# Nanobody design against a bacterial DUF4291 domain-containing protein

The target is a bacterial DUF4291 domain-containing protein: MQRQILAAYDSEGIYVYQAFKPSIAEEALRKGTFGKGFNMERMTWIKPSFGWMLYRSGYATKHRQESILKIKLTHEGFQEILKQAIPTSFDRDIFASERDWKRSLDKSEVRYQWDPDRDLSLRRLEHRALQLGIRGSVVQSYANNWIIKVEEVTQLARDIQNAIKNKSKEMPQTPEEKVLQVSKDIEKFLRITHENSLNRY

The starting nanobody, numbered sequentially along its chain: QVQLVESGGGLVQAGDSLRLSCAASGRDFTVFAMGWFRQAPGKERERVASINWLSGITDYADSVKGRFTISRDNAKRTLYLQMNTLKPEDTAVYYCAAREGGKWDYWGQGTQVTVSS

Every structure and binding effect here, however plausible, is computed rather than measured.

## Positions across the three CDRs

Variant L54→F, in the nanobody's CDR2, has lower predicted target affinity than the starting design. It swaps a branched aliphatic side chain for an aromatic ring, but neither version settles into a reliable pose, so contacts can't explain the drop.

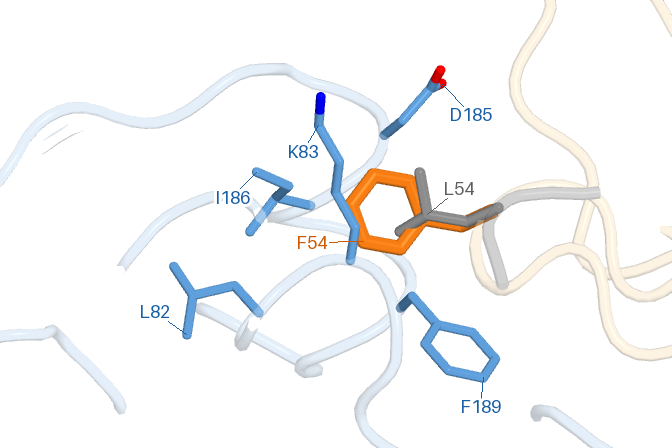
L54→F with target L82, K83, D185, I186 and F189, showing the old side chain in gray, the new one in orange and target residues in blue. Throughout, dashed lines are the polar contacts of just the one model drawn; a bond that most other predictions lack is treated as absent in the text.

D59→S, also in CDR2, probably impairs binding. A negative charge gives way to a small hydroxyl group, and the binder's placement is uncertain with either.

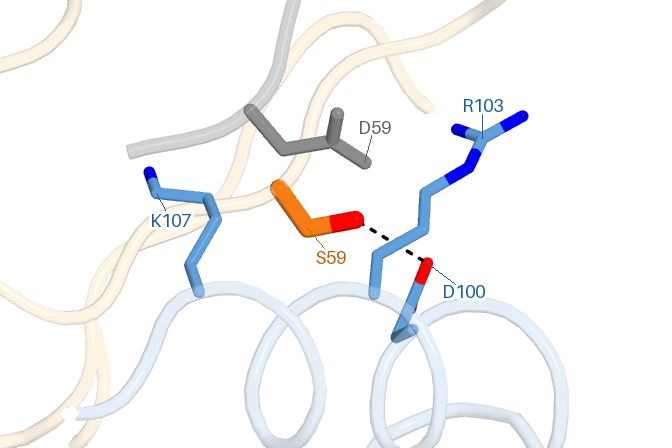
D59→S with target D100, R103 and K107.

Honestly, the F32→V mutant looks like a step backward in the predictions. CDR1 loses an aromatic ring and some hydrophobic surface, though there is no trustworthy pose to show whether that is the cause.

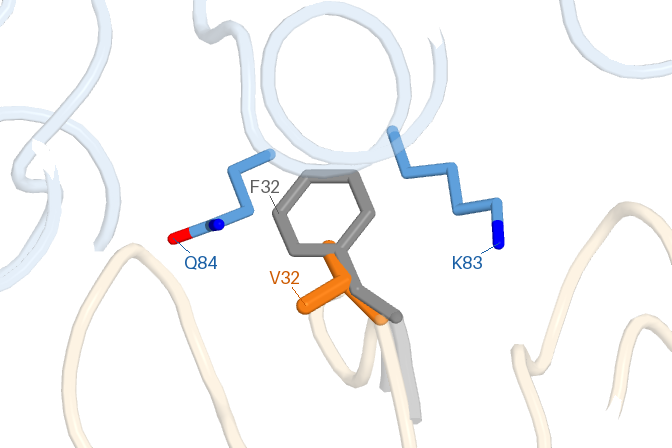
F32→V with target K83 and Q84, the old binder overlaid on the new pose.

The L54→Y variant's modelled engagement with the target likely fades. Tyrosine brings both a ring and a hydroxyl to this CDR2 position, and the docking remains unresolved.

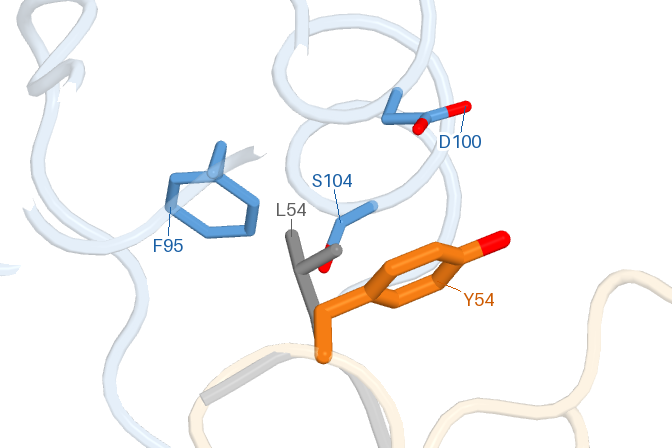
L54→Y with target F95, D100 and S104, the old binder overlaid on the new pose.

For variant G101→N, in CDR3, computed affinity is lower than the starting design's. Replacing glycine restricts the backbone, but without a dependable complex I can't tie the result to that. The starting sequence is still the best design so far.

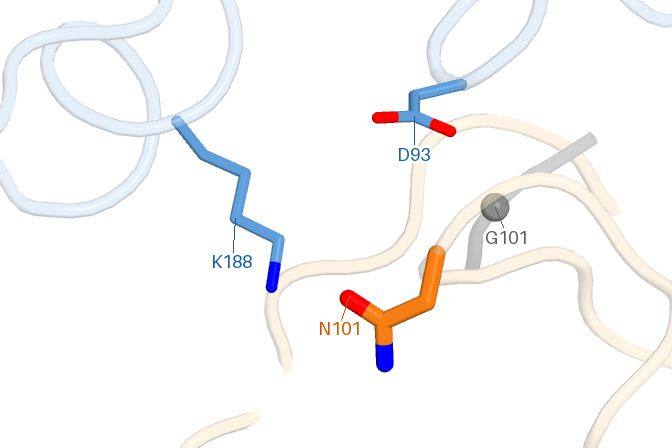
G101→N with target D93 and K188.

## CDR2 positions 52 and 55

N52→L probably improves binding, and by a large predicted margin. With asparagine there is no clear pose, whereas leucine rests against F95 in a target loop. The two side chains are similar in size, but an amide needs hydrogen-bond partners when buried and leucine does not. My inference is that a hydrophobic contact with this ring helps seat the nanobody. N52→L is carried forward.

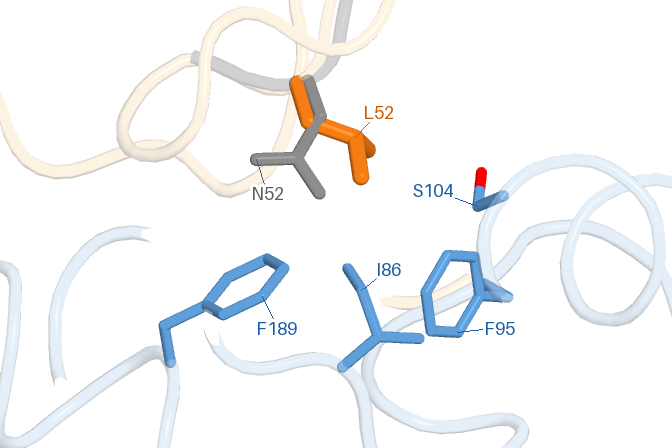
N52→L with target I86, F95, S104 and F189.

Honestly, the S55→A mutant looks like a wash for predicted binding. Serine only grazes the target's helical K83 and Q84, while alanine sits against Q84. The hydroxyl seems dispensable, and the closer contact brings no evident benefit, so the binder keeps S55.

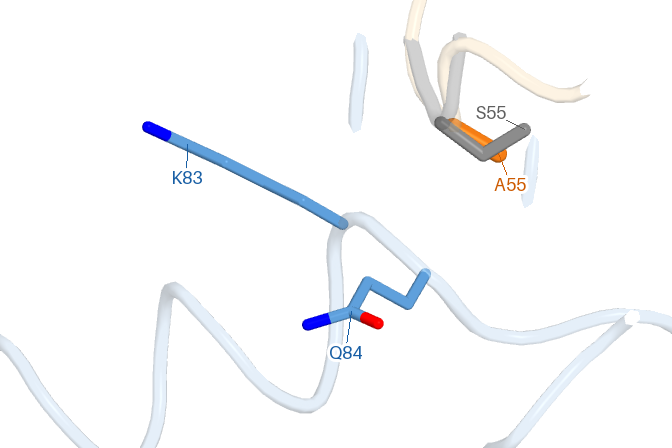
S55→A with target K83 and Q84.

## CDR3 position 99

The R99→L variant's computed engagement with the target likely intensifies a great deal. The binder's arginine donates a hydrogen bond to the backbone of target I94 and leans on F95. Leucine gives up both and nestles against target A96.

New contacts also appear elsewhere. Binder D28 and E100 form salt bridges with target K184 and K188, respectively, and the backbone of binder G102 hydrogen-bonds to the backbone of target D93. A compact, nonpolar side chain may let CDR3 settle against this loop better than a long, charged one does. The best design so far now carries N52→L and R99→L.

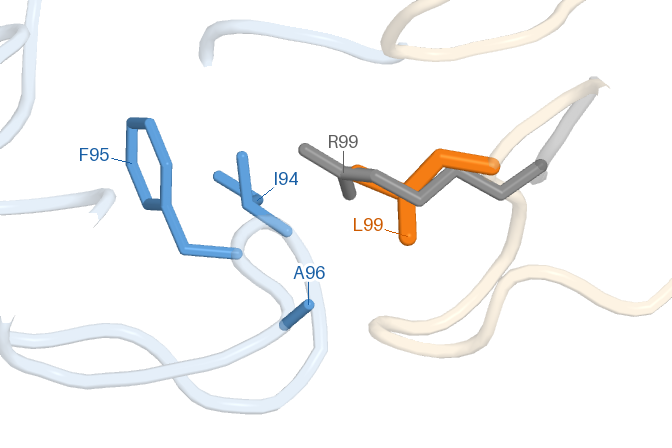
R99→L with target I94, F95 and A96.

Variant L99→T has much lower predicted affinity than the best design so far. Threonine is shorter and more polar, and it loses leucine's contact with target A96 without finding a lasting replacement. Binder G102 gains a backbone hydrogen bond to target I94, which apparently doesn't compensate. That suggests leucine contributes something of its own, beyond the removal of arginine.

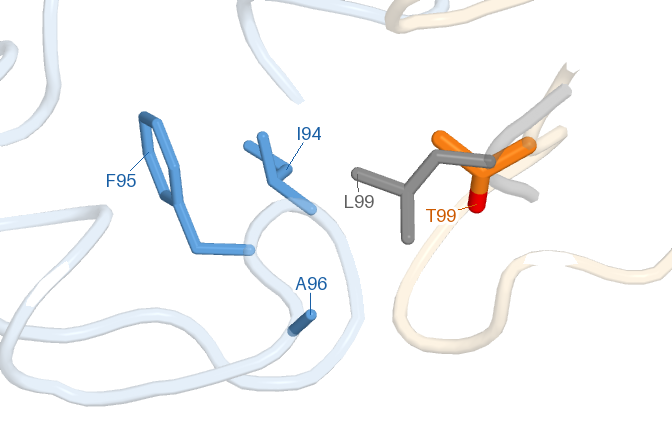
L99→T with target I94, F95 and A96.

## CDR2 and CDR1 near the target's F95 and K188

L54→W probably makes no difference to predicted binding. In the best design so far, leucine lies against target K83, D185, I186 and F189. Tryptophan keeps three of these, drops I186 and adds a hydrogen bond to D185, which its ring NH is suited to donate.

The neighbors shift as well. Binder L52 loses target F95, and binder F32 moves from K188 onto F95. Binder T30 trades its packing against K188 for a hydrogen bond and picks up contact with K184. The gains and losses seem to cancel, and L54 stays.

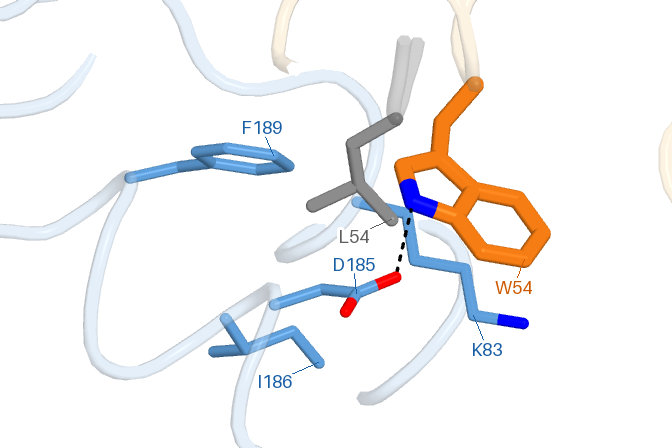
L54→W with target K83, D185, I186 and F189.

Honestly, the L52→I mutant looks like a wash in the model. Isoleucine branches closer to the backbone and only brushes target I86, F95 and S104, where leucine sits firmly against F95. Binder F32 again leaves K188 for F95, and T30 gains a hydrogen bond to K188. Position 52 stays hydrophobic and F95 still has a partner, which may be why the swap is tolerated. Leucine is retained.

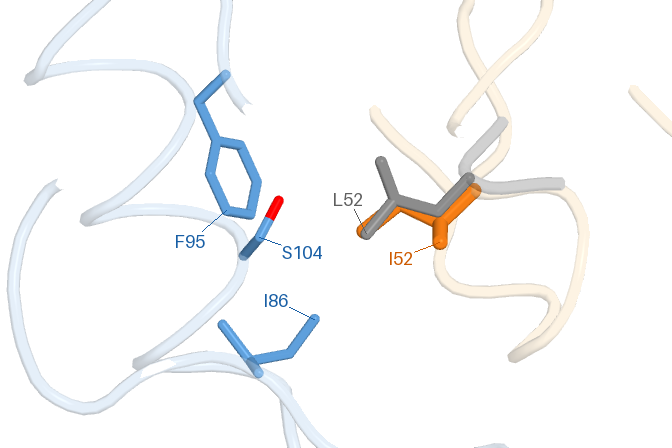
L52→I with target I86, F95 and S104.

The T30→D variant's predicted engagement with the target likely remains steady. A negative charge in CDR1 could in principle pair with a nearby target lysine, but aspartate makes only glancing contact with K188, which threonine lies snugly against. The salt bridges from binder D28 to K184 and from binder E100 to K188 also disappear. These losses don't explain the level result, though they suggest the two bridges aren't essential. T30 stays.

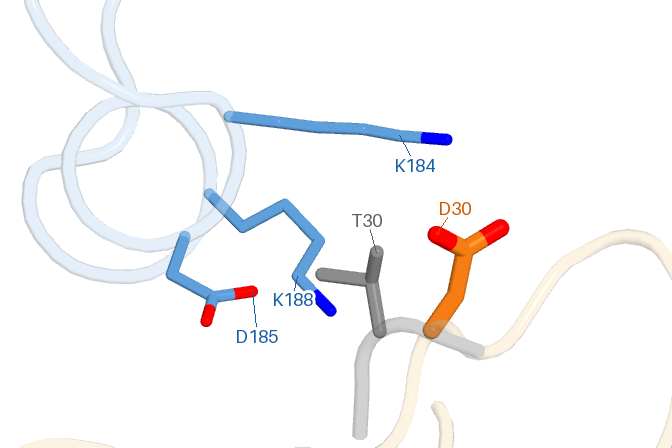
T30→D with target K184, D185 and K188.

## CDR3 and CDR2 along the target's D93–A96 loop

With variant L99→S, computed affinity is lower than for the best design so far. Like threonine, serine loses target A96 and holds no stable contact, while binder G102 gains a backbone hydrogen bond to target I94. The binder's D28 and E100 salt bridges go too, as does the packing of T30 against target K188.

Both small polar replacements point to a need for leucine's nonpolar reach. The contacts don't tell us why serine costs less than threonine.

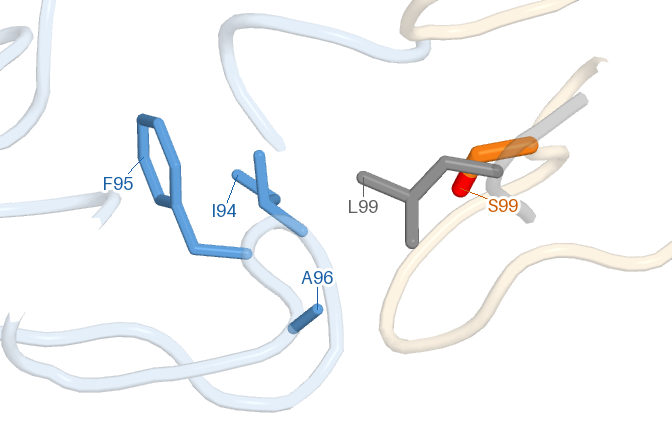
L99→S with target I94, F95 and A96.

L52→N, which restores the starting residue, probably impairs binding in the model. Asparagine hydrogen-bonds to target S104 instead of covering F95. Binder T30 gains a backbone hydrogen bond to target K188, and D28 loses its salt bridge to K184. Since isoleucine is tolerated here and asparagine is not, the site seems to value hydrophobic character more than an extra hydrogen bond.

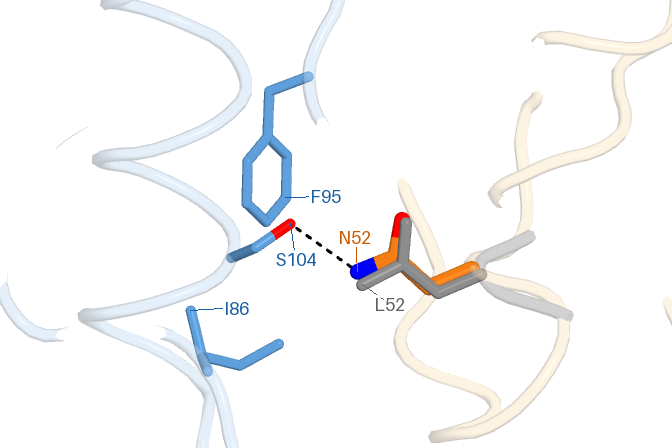
L52→N with target I86, F95 and S104.

Honestly, the G102→A mutant looks like a big step backward for predicted binding. Glycine lets CDR3 make a backbone-to-backbone hydrogen bond with target D93, whereas alanine presses against D93 and loses that bond. The added methyl may hold the two backbones apart, or it may disfavor a loop conformation that glycine adopts easily. G102 stays.

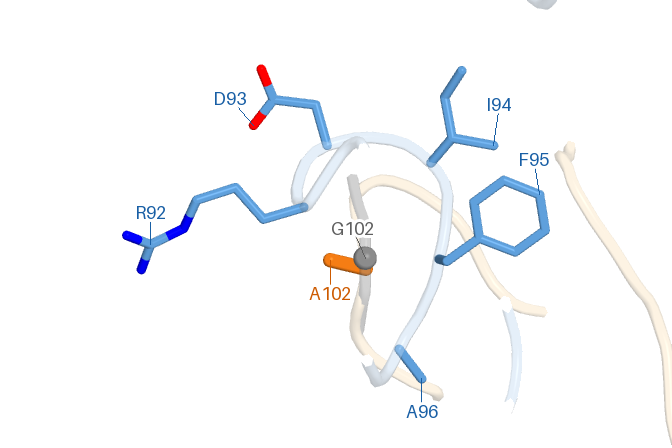
G102→A with target R92, D93, I94, F95 and A96.

## CDR2 and CDR1 near the target's D185–F189 helix

The L54→E variant's modelled engagement with the target likely fades. Leucine's contacts with target K83, D185, I186 and F189 are replaced by a carboxylate close to the negatively charged D185. Binder T30 also switches from packing against K188 to hydrogen bonding with it. Charge repulsion and lost hydrophobic contact are both plausible causes. Tryptophan, which is tolerated in this same background, keeps most of the packing and adds no charge.

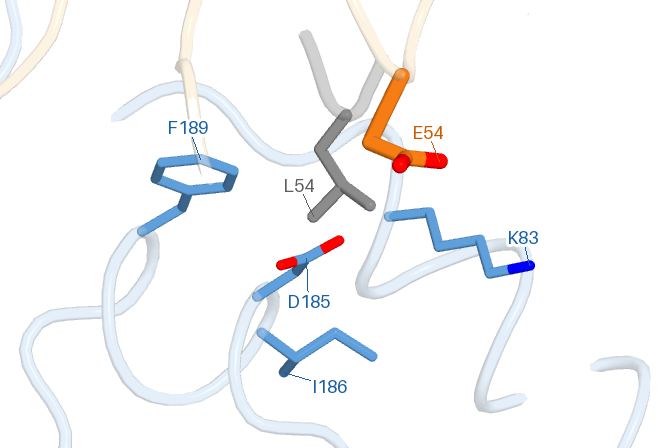
L54→E with target K83, D185, I186 and F189.

Variant F32→D has far lower predicted affinity than the best design so far. The binder's phenylalanine lies against target I94, K188 and F189, spanning the loop and the helix. With aspartate, the model can no longer place the nanobody reliably. A short, charged side chain is presumably a poor substitute on this largely nonpolar surface, even with a lysine nearby.

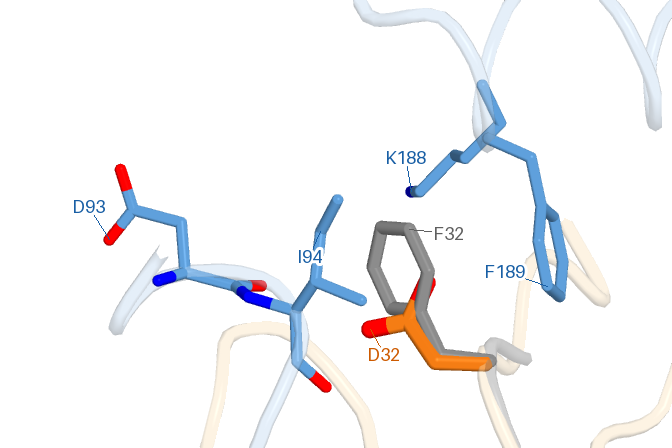
F32→D with target D93, I94, K188 and F189, the variant overlaid on the earlier design's pose.

## The whole interface

The best design overall carries N52→L and R99→L. It is predicted to bind far better than the start, and its modelled interface is well defined.

Its sequence is: QVQLVESGGGLVQAGDSLRLSCAASGRDFTVFAMGWFRQAPGKERERVASILWLSGITDYADSVKGRFTISRDNAKRTLYLQMNTLKPEDTAVYYCAALEGGKWDYWGQGTQVTVSS

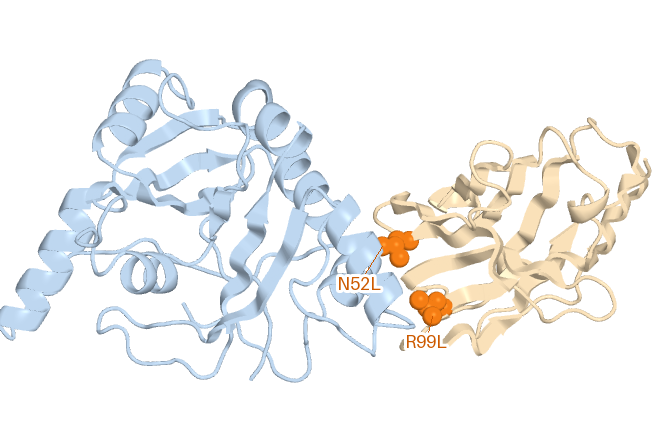
The final complex, with the target in pale blue, the binder in pale orange and side chains that differ from the start as orange spheres.

The predictions favor hydrophobic side chains against the target's I94–A96 loop and the neighboring surface around I186 and F189. On the binder, that means leucine or isoleucine at 52 near target F95, leucine at 99 against A96, and phenylalanine at 32 across I94, K188 and F189. Position 54 takes leucine or tryptophan. Phenylalanine and tyrosine fare worse there, but they are tested only in the starting design, whose pose is uncertain. Glycine is favored at 102, where the backbone pairs with target D93.

The model also places charge pairs around this core: binder D28 with target K184, binder E100 with target K188, binder framework R47 with target D100, and binder D59 with target R103 and K107. Their individual value is less certain, and the first two can be lost without a clear cost. Like charges also remain close, with binder D59 near target D100 and binder K65 near target R103. Binder I57 rests against target I86, K107 and S108, and the backbone of binder T58 hydrogen-bonds to K107, though neither position is varied. Binder positions 30 and 55 tolerate aspartate and alanine, respectively.

The predictions argue against acidic residues at binder positions 32 and 54, asparagine at 52, arginine or a small polar residue at 99, and even a methyl group at 102. Where a variant gives up hydrophobic contact at 52 or 99, a new hydrogen bond nearby is not predicted to make up for it.